# Mutating an antibody Fv against a Buchnera DD-metalloendopeptidase family protein

The binder covers a surface of strands and adjoining loops, where hydrophobic side chains lie beside an arginine and a loop rich in asparagine and glutamine. This surface belongs to a peptidoglycan DD-metalloendopeptidase family protein from Buchnera aphidicola. All structures here are modeled, and every verdict on binding is a prediction drawn from them rather than a measurement.

Target sequence: MKFFYNYSIKNDGIEISGTQGQSIFASSKGKVVYIGDIFKIYGKLIIIKHDNNYLSIYGFNKNIFVKLNDQVYENQKISTMGYSNNNLAKLYFEIRFQGNPINLLNLFPNIRLKKY

Starting Fv: VH: QVQLQQSDAELVKPGASVKISCKASGYTFFNLYLHWVKQKPEQGLEWIGYINYNNGNTKYNEKFKGKATLTADKSSSTAYMQLNSLTSEDSAVYFCKMNSYAYWGQGTTLTVSS VL: DIVMTQSQKFMSTSLGNRVSVTCKASQNIQFFVAWFQQKPGQSPKTLIYSTDTRFSGVPDRFTGSGSGTDFTLTINNVQSEDLAEYFCQQTLFSVQTFGGGTKLEIK

Computed backbone of the complex, before any changes:
Amino acid sequence: MKFFYNYSIKNDGIEISGTQGQSIFASSKGKVVYIGDIFKIYGKLIIIKHDNNYLSIYGFNKNIFVKLNDQVYENQKISTMGYSNNNLAKLYFEIRFQGNPINLLNLFPNIRLKKY
Amino acid sequence: QVQLQQSDAELVKPGASVKISCKASGYTFFNLYLHWVKQKPEQGLEWIGYINYNNGNTKYNEKFKGKATLTADKSSSTAYMQLNSLTSEDSAVYFCKMNSYAYWGQGTTLTVSS
Amino acid sequence: DIVMTQSQKFMSTSLGNRVSVTCKASQNIQFFVAWFQQKPGQSPKTLIYSTDTRFSGVPDRFTGSGSGTDFTLTINNVQSEDLAEYFCQQTLFSVQTFGGGTKLEIK
């Protein structure tokens, strides 16, 4: 495993296995631009806008500690891990560049997710 | 930059099949979804379906099920669309397009003529 | 499925004017919309994504606005090379749904 512990590629992002209540941290500094369930299948989402036209998307949140328009710093705790629709403790994670989802595995040497 | 190079224009007879290719080149860091879009002047842009290079999964617009078959060869970064049982209604320009960075191929014109 | 509607099929304007192309989504798509320009005989080119962000190399006279279900592409100081058809697309889901297009003519 070069980049993640217990992950799988799902649709436009990845799912990372963990334990319920596990802390979820912002991947970089940015501004919270969405909180809600717009995708439905990934539960309650947080979307953060970063510099250089990046968005990060965090799904399956249990408790959310940020609100719309909050500024966040890199590694700020933003939520806790919840359950997927199959009752597995997971984080859904996706990055978009210029509005388009990116393949995290192709870019991982420059982008690191926290290991647990 | 990513470039999508499509195969040349085709002139075919009704009832035949055709296979159109789309080769991706350049440095790609997006998810490897390739979409196919049909364009006739009267109908605008119609989505046909996609193929995910990572796992070969496809999804089709219901209108094009049975008409189109999508495949890919990830070792050559080439996607293919086969169109079956061609009629004059299949005459159009067909584009390939990447989901993750909105790059469009140059288009392949298909003419179905008796 | 999300239906994207461009109610104006044709628009006519003069050089230097401002024109606005509208697009309506059948459900809330937040800011997940892109705009494309297609000149005659060419493939579409991306102008705007995420509602209001210009793609690299797109002139400042192209601006985007809107939220939720109602979106607008505005072309300021229209130039002769802006003769084209303009499409919107939702970018929320991987299924590709496009507006019907708006042809811009310059008189």
């Amino acid at each position: 495993m070069k980049f993640f512990y217990n992950y799988s590629i799902k649709n436009d992002g990845i799912e990372i296995s963990g334990t319920q209540g596990q802390s979820i941290f912002a991947s970089s500094k940015g501004k919270v631009v969405y909180i809600g369930d717009i995708f439905k299948i990934y539960g309650k989402l947080i979307i953060i806008k970063h510099d250089n036209n990046y968005l990060s998307i965090y799904g399956f949140n249990k408790n959310i500690f940020v609100k719309l328009n909050d500024q966040v710093y890199e590694n700020q705790k933003i939520s806790t891990m919840g359950y997927s629709n199959n009752n597995l403790a997971k984080l859904y994670f996706e990055i978009r560049f210029q509005g388009n989802p990116i393949n995290l595995l192709n870019l991982f040497p420059n982008i690191r997710l926290k290991k647990y | 930059q990513v470039q999508l190079q499509q195969s040349d224009a085709e002139l075919v007879k009704p009832g035949a099949s055709v296979k159109i290719s789309c080769k991706a080149s350049g440095y790609t860091f997006f998810n490897l979804y390739l979409h196919w879009v049909k364009q006739k002047p009267e109908q605008g842009l119609e989505w046909i379906g996609y193929i995910n290079y990572n796992n070969g999964n496809t999804k089709y617009n219901e209108k094009f099920k049975g008409k189109a078959t999508l495949t890919a060869d990830k070792s050559s970064s080439t996607a293919y669309m086969q169109l079956n049982s061609l009629t004059s209604e299949d005459s159009a320009v067909y584009f390939c397009k990447m989901n993750s960075y909105a790059y469009w191929g140059q288009g392949t014109t298909l003419t179905v003529s008796s | 499925d999300i239906v994207m509607t461009q109610s104006q099929k044709f628009m006519s304007t003069s050089l230097g004017n401002r024109v606005s192309v509208t697009c309506k989504a059948s459900q809330n798509i937040q800011f997940f919309v892109a705009w494309f320009q297609q000149k005659p005989g060419q493939s579409p080119k991306t102008l705007i994504y995420s509602t209001d962000t210009r793609f690299s190399g797109v002139p400042d006279r192209f601006t985007g606005s809107g939220s939720g279900t109602d979106f607008t592409l505005t072309i300021n100081n229209v130039q002769s090379e802006d003769l084209a058809e303009y499409f919107c697309q939702q970018t929320l889901f991987s299924v590709q749904t496009f507006g019907g297009g708006t042809k811009l003519e310059i008189k």

Binder residues carry HC for the heavy chain or LC for the light chain, and residues without a prefix are the target's. Numbering is sequential along each chain and follows no antibody scheme.

At the start, LC CDR1 and CDR3 cover the hydrophobic patch of Val33, Tyr34, Ile38, Phe39, Ile47 and Leu55, along with Arg96. HC CDR1 and CDR3 meet the stretch from Phe97 to Leu107. Each design is compared with its parent, the best design up to that point.

## HC Y33F + LC Q30R

HC Y33F + LC Q30R ranks worse than the starting Fv, which remains the parent. HC Tyr33 hydrogen-bonds to the Asn11 backbone, and LC Gln30 rests against Tyr34 and Ile38. The mutant cannot be placed reliably, so its contacts are unknown. Either losing the hydroxyl or putting a charge beside the hydrophobic patch could be responsible.

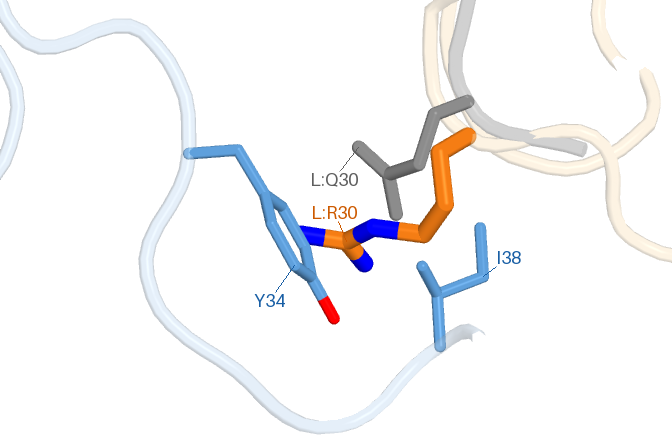
LC Q30R is shown with the old side chain in gray, the new one in orange, and target Tyr34 and Ile38 in blue. In every panel, a dashed line is a polar contact in that particular model; the discussion ignores those that don't recur across predictions.

## HC F30Q + HC A102Y

HC F30Q + HC A102Y scores about level with the parent and is not kept. HC Phe30 lies against Phe97, Asn100 and Ile102, whereas glutamine finds no stable partner. HC Tyr102 reaches Gln98, where alanine only grazed Asn100. The pose shifts, bringing LC Phe32 onto Leu55 and taking HC Phe29 off Ile102 and Asn103. Gains and losses may cancel.

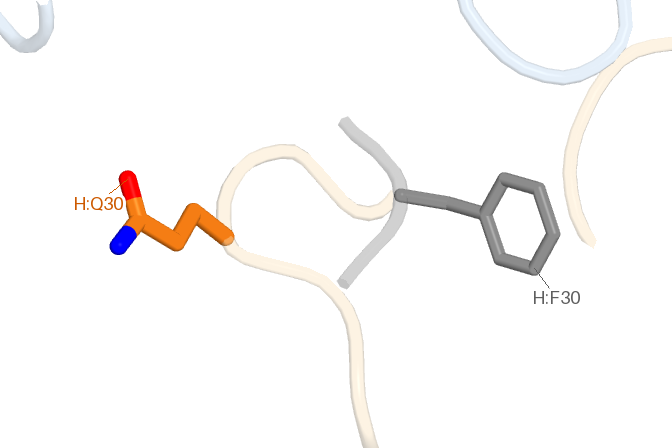
HC F30Q is shown with the old binder laid onto the new pose and no target residue near enough to draw.

## HC F30A + HC N99P

With HC F30A + HC N99P, the design ranks better and becomes the parent. HC Ala30 gives up the ring's packing and only brushes Asn103 and Asn106, while HC Phe29 loses Phe97, Ile102 and Asn103. In exchange, HC Pro99 packs against Asn100 and forms a backbone hydrogen bond to it, where asparagine made only glancing contact. LC Phe55 also gains Gln98. Proline may steady HC CDR3, though its share of the gain is not isolated.

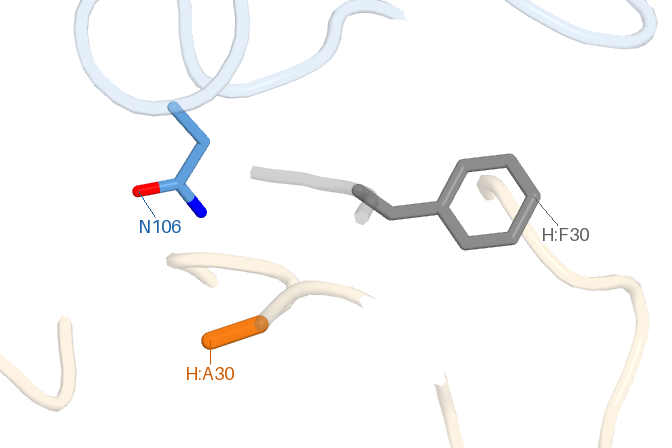
HC F30A is shown near target Asn106, with the old binder superposed on the new pose.

## HC P99L + HC Y101V

HC P99L + HC Y101V leaves the ranking about the same, and the parent stays. HC Leu99 still lies against Asn100 but lacks the backbone hydrogen bond seen with proline. HC Val101 gives up the tyrosine's current packing against Phe97 and bonds to Asn100 through its own backbone. That relocated bond may compensate.

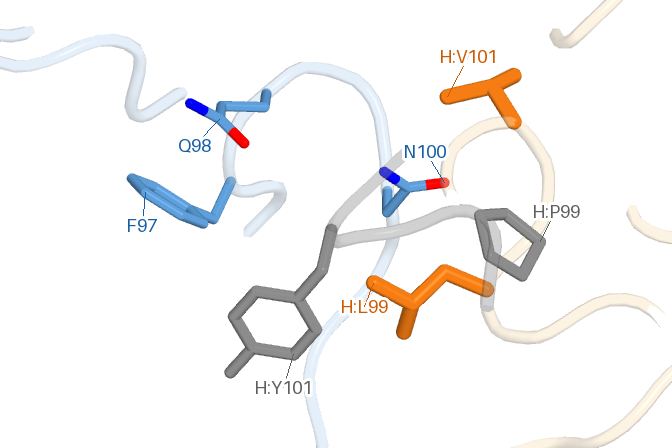
HC P99L + HC Y101V is shown with target Phe97, Gln98 and Asn100.

## LC F32L + LC L92F

LC F32L + LC L92F is a far poorer predicted binder and is dropped. In the parent, LC Phe32 sits against Ile47 and Arg96, while LC Leu92 covers Ile38 and Phe39 and bonds to Arg96 through its backbone. No dependable pose emerges for the mutant. Removing one ring and adding another plausibly spoils the fit around Arg96, but there are no new contacts to confirm this.

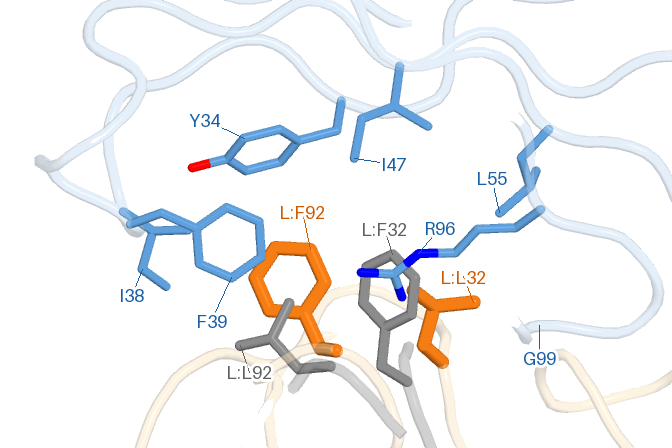
LC F32L + LC L92F is shown among target residues including Ile38, Phe39, Ile47 and Arg96.

## HC A102H + LC L92I

HC A102H + LC L92I scores above the parent, and both mutations carry forward. HC Ala102 hardly reaches Gln98, but histidine packs against it and hydrogen-bonds to its backbone. HC Ser100 gains a backbone bond to Gln98 and contact with Asn100. LC Ile92 keeps Phe39 and the Arg96 bond while letting go of Ile38. The added contacts along HC CDR3 are a plausible explanation, although either mutation may contribute.

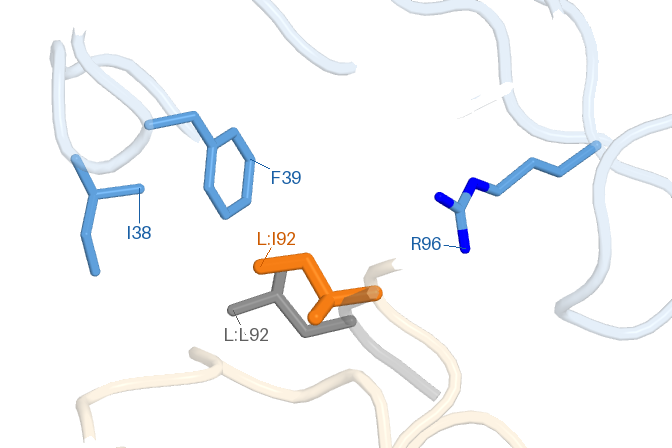
LC L92I is shown beside target Ile38, Phe39 and Arg96.

## HC A30I + HC T58F

HC A30I + HC T58F ranks about even with the parent and is set aside. In this parent, HC Ala30 makes a backbone hydrogen bond to Asn106, a residue that isoleucine merely skims. HC position 58 has no lasting target contact as threonine or phenylalanine. The added hydrophobic bulk seems to find nothing to cover.

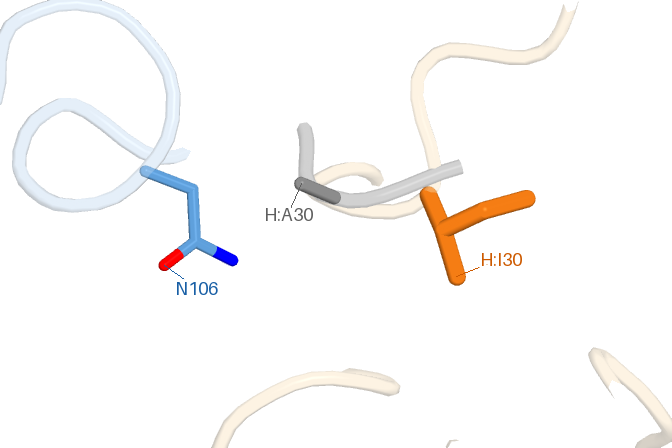
HC A30I is shown next to target Asn106.

## HC A30T + HC Y101F

The ranking hardly moves with HC A30T + HC Y101F, so the parent stands. HC Thr30 trades the backbone bond to Asn106 for packing against Leu107. HC Phe101 meets Phe97 just as tyrosine does, which suggests that the hydroxyl matters little there.

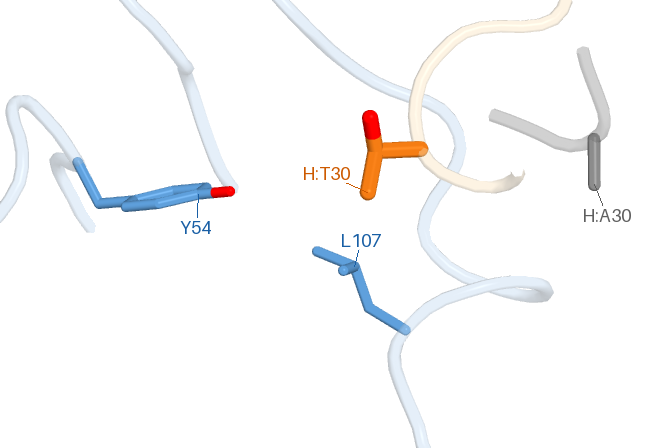
HC A30T is shown with target Tyr54 and Leu107, the old binder overlaid on the new pose.

## HC N54W + HC S100W

HC N54W + HC S100W scores far below the parent and is discarded. HC Trp54 replaces a hydrogen bond to Asn106 with packing against Leu105. HC Trp100 retains serine's contacts with Phe97 and Asn100 but loses the backbone bond to Gln98. The pose shifts: HC Tyr101 gains Gln98, but HC His102 leaves it, and HC Tyr33 stops packing against Asn103. The large indoles probably keep the heavy chain from seating as before.

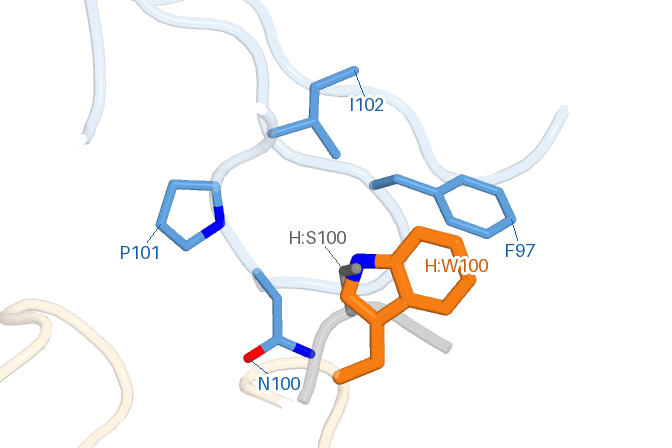
HC S100W is shown against target Phe97, Asn100, Pro101 and Ile102.

## HC K59L + HC S100Y

HC K59L + HC S100Y ranks worse, and neither mutation is kept. HC Lys59 contacts Ser8 and bonds to its backbone, whereas leucine only grazes Lys10. HC Tyr100 packs against Phe97 and Ile102 but, like tryptophan, loses the Gln98 bond. HC Tyr101 comes off Phe97, and HC His102 exchanges its Gln98 packing for a bond to Asn100. Bulk at HC position 100 again appears disruptive, though the lost lysine may also count.

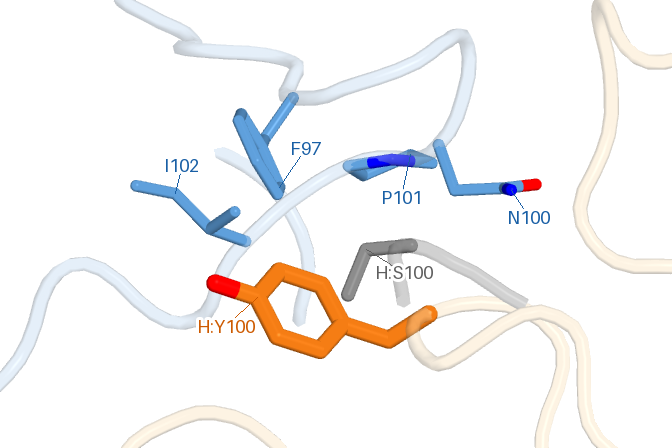
HC S100Y is shown with target Phe97, Asn100, Pro101 and Ile102.

## HC N54S + LC T91L

HC N54S + LC T91L is a comparable predicted binder and does not replace the parent. HC Ser54 hydrogen-bonds to Asn103 where asparagine bonded to Asn106, perhaps an even trade. LC Leu91 preserves threonine's backbone bond to Arg96, an interaction that needs no particular side chain, and adds contact with Gly99 without evident benefit.

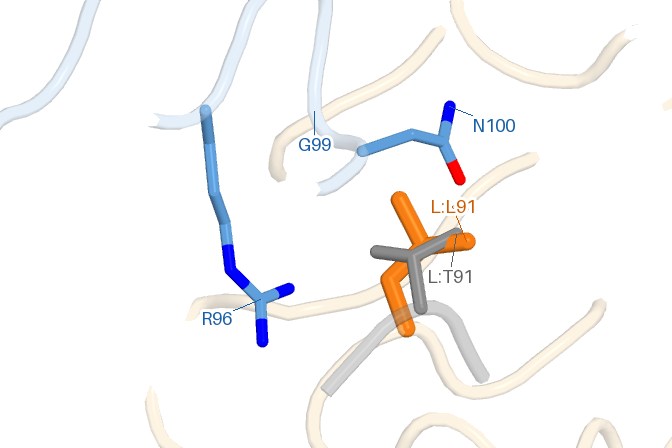
LC T91L is shown near target Arg96, Gly99 and Asn100.

## HC S100A + LC Q30I

HC S100A + LC Q30I is a better predicted binder and becomes the parent. HC Ala100 no longer packs against Asn100 but keeps Phe97 and the backbone bond to Gln98, so the serine hydroxyl looks dispensable. LC Ile30 holds glutamine's contacts with Tyr34 and Ile38 and extends to Phe39, while LC Phe32 gains Leu55. A branched hydrocarbon likely suits this patch better than an amide, though the pair shares the credit.

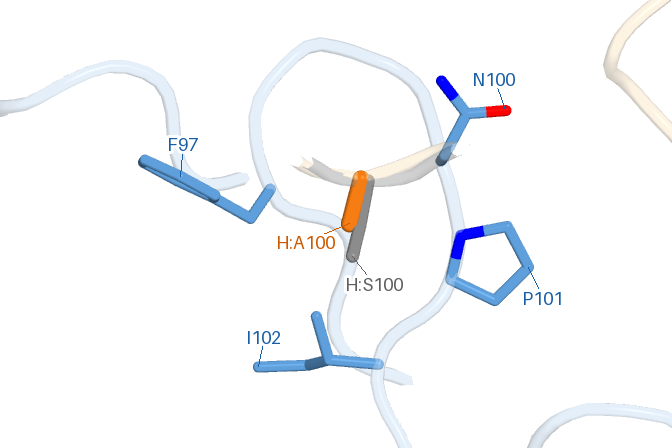
HC S100A is shown beside target Phe97, Asn100, Pro101 and Ile102.

## LC F31L + LC F32M

LC F31L + LC F32M ranks far worse and is dropped. LC Phe31 spans Val33, Ile47 and Leu55, but leucine keeps only Val33. LC Met32 retains Leu55 and Arg96 and also loses Ile47. LC Thr53 gains a bond to Lys49, while heavy-chain contacts with Phe97, Asn103 and Asn106 fall away. The broad rings seem to cover these strands in a way that aliphatic replacements cannot.

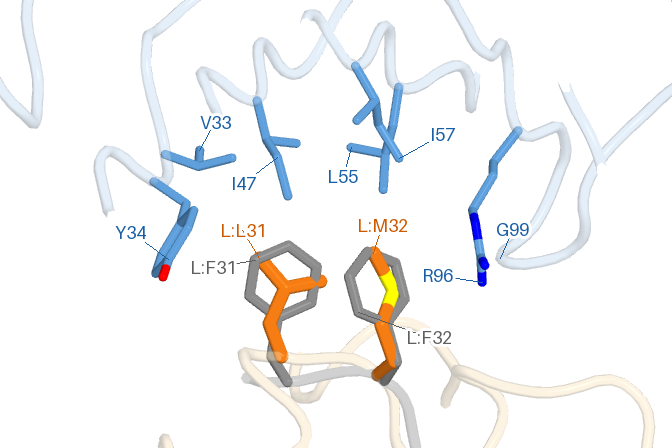
LC F31L + LC F32M is shown over target residues including Val33, Ile47, Leu55 and Arg96.

## HC F29K + HC N31F

HC F29K + HC N31F scores much like the parent and is not carried forward. Neither original residue has a persistent contact in this parent. HC Lys29 adds a backbone bond to Asn106, and HC Phe31 settles against Tyr54, Phe97 and Ile102. These added contacts do not explain the flat result.

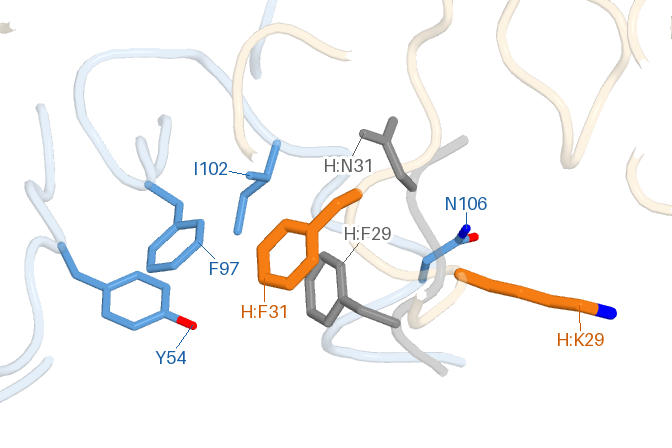
HC F29K + HC N31F is shown with target Tyr54, Phe97, Ile102 and Asn106.

## HC Y33W + LC T53I

With HC Y33W + LC T53I, the rank is essentially unchanged and the parent stays. HC Tyr33 both packs against Asn103 and hydrogen-bonds to it, while tryptophan keeps only the packing. LC position 53 remains peripheral, brushing Lys49 instead of Asn53. HC Ala100 loses Phe97 and LC Phe31 loses Ile47, and the contacts leave it unclear why these losses are tolerated.

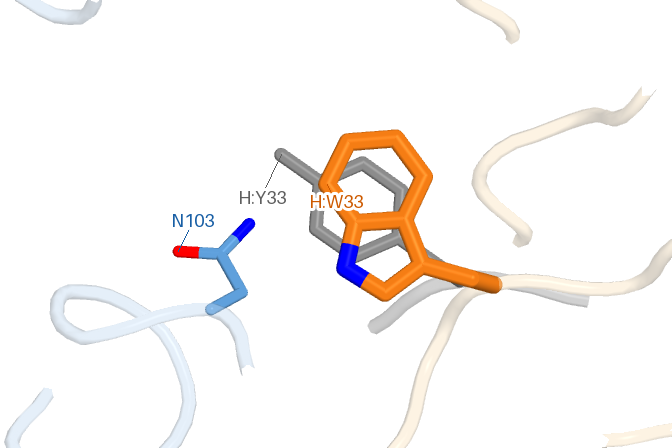
HC Y33W is shown next to target Asn103.

## HC Y33R + LC F31Y

HC Y33R + LC F31Y scores below the parent and is set aside. HC Arg33 leaves Asn103 for a salt bridge with Asp12, and HC Asn54 loses its bond to Asn106. LC Tyr31 only skims Val33, Ile47 and Leu55, where phenylalanine packs. Its hydroxyl may be poorly accommodated on this nonpolar surface, and the salt bridge apparently does not offset the losses.

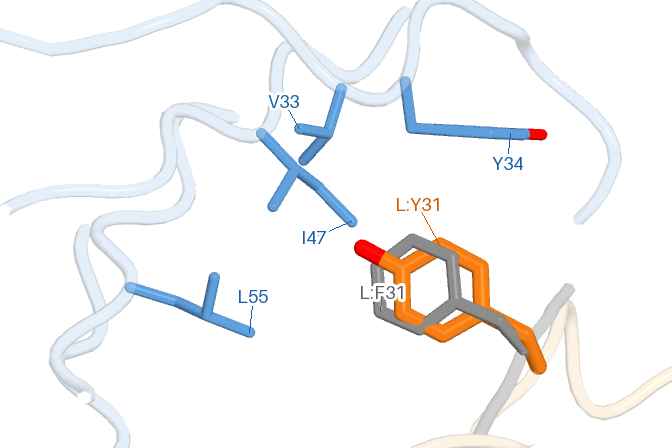
LC F31Y is shown against target Val33, Tyr34, Ile47 and Leu55.

## LC I30R + LC I92F

LC I30R + LC I92F gives a much poorer predicted binder, leaving the parent in place. LC Arg30 keeps Tyr34 but loses isoleucine's Ile38 and Phe39 contacts. LC Phe92 preserves both the Phe39 packing and the Arg96 bond. Elsewhere, LC Phe31 and LC Phe32 lose Leu55, and HC Ala100 loses Phe97. The charge, the larger ring or both may unsettle the neighboring packing.

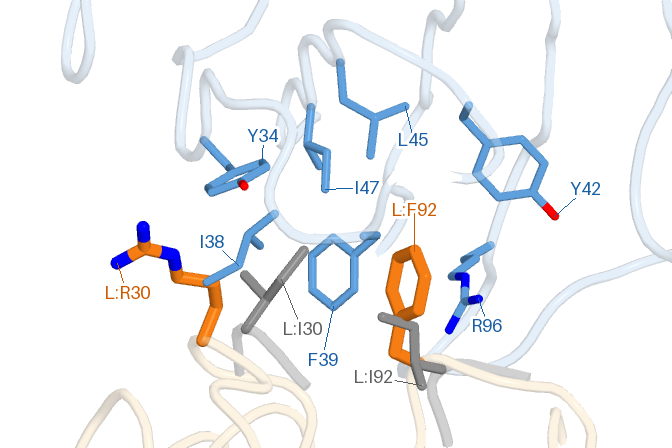
LC I30R + LC I92F is shown among target residues including Tyr34, Ile38, Phe39 and Arg96.

## HC P99E + LC F31I

HC P99E + LC F31I ranks worse and is not kept. HC Glu99 reproduces proline's packing and backbone bond with Asn100. LC Ile31, however, loses Ile47 and scarcely reaches Val33 and Leu55. As the pose shifts, HC Phe29 gains Leu107, while heavy-chain contacts with Phe97, Asn103 and Asn106 are lost. The missing ring is a plausible cause, though an effect of glutamate cannot be excluded.

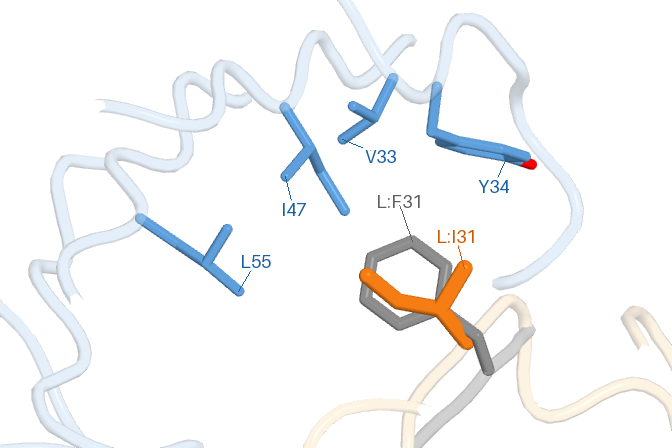
LC F31I is shown with target Val33, Tyr34, Ile47 and Leu55.

## HC F30A + HC N99P + HC S100A + HC A102H + LC Q30I + LC L92I

These accumulated mutations make up the best design overall. It ranks far better than the starting Fv, and its interface is predicted with confidence.

Final Fv: VH: QVQLQQSDAELVKPGASVKISCKASGYTFANLYLHWVKQKPEQGLEWIGYINYNNGNTKYNEKFKGKATLTADKSSSTAYMQLNSLTSEDSAVYFCKMPAYHYWGQGTTLTVSS VL: DIVMTQSQKFMSTSLGNRVSVTCKASQNIIFFVAWFQQKPGQSPKTLIYSTDTRFSGVPDRFTGSGSGTDFTLTINNVQSEDLAEYFCQQTIFSVQTFGGGTKLEIK

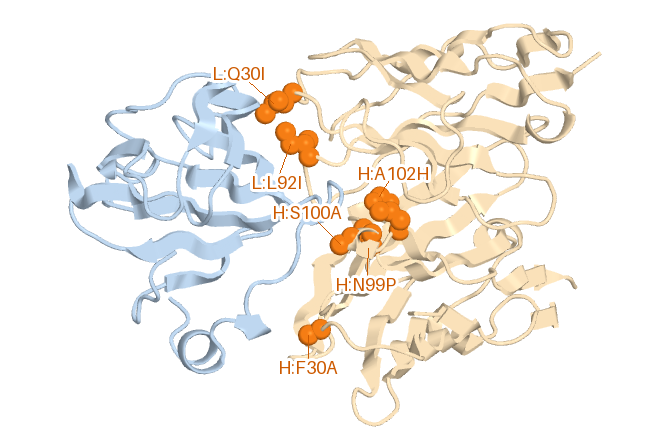
The whole final complex is shown with the target in pale blue, the binder in pale orange, and side chains that differ from the start as orange spheres.

## What the predictions favor on this target

On the hydrophobic patch, the predictions favor phenylalanine at LC positions 31 and 32, covering Val33, Ile47, Leu55 and Arg96. Isoleucine suits LC positions 30 and 92, which together meet Tyr34, Ile38 and Phe39. LC Phe93 adds packing against Phe39 and Tyr42, and the backbone at LC positions 91 and 92 holds Arg96.

Along Phe97 to Asn100, they favor an HC CDR3 that makes backbone hydrogen bonds, with a small residue at HC position 100 and histidine at HC position 102 against Gln98. Proline fits HC position 99, although a design with leucine ranks similarly. HC positions 29 to 31 tolerate varied side chains, and extra contacts there need not improve the rank.

Because the mutations come in pairs, preferences at single positions remain inferences. The recurring patterns argue against replacing either LC Phe31 or LC Phe32, and against arginine at LC position 30, phenylalanine at LC position 92 or a large aromatic at HC position 100.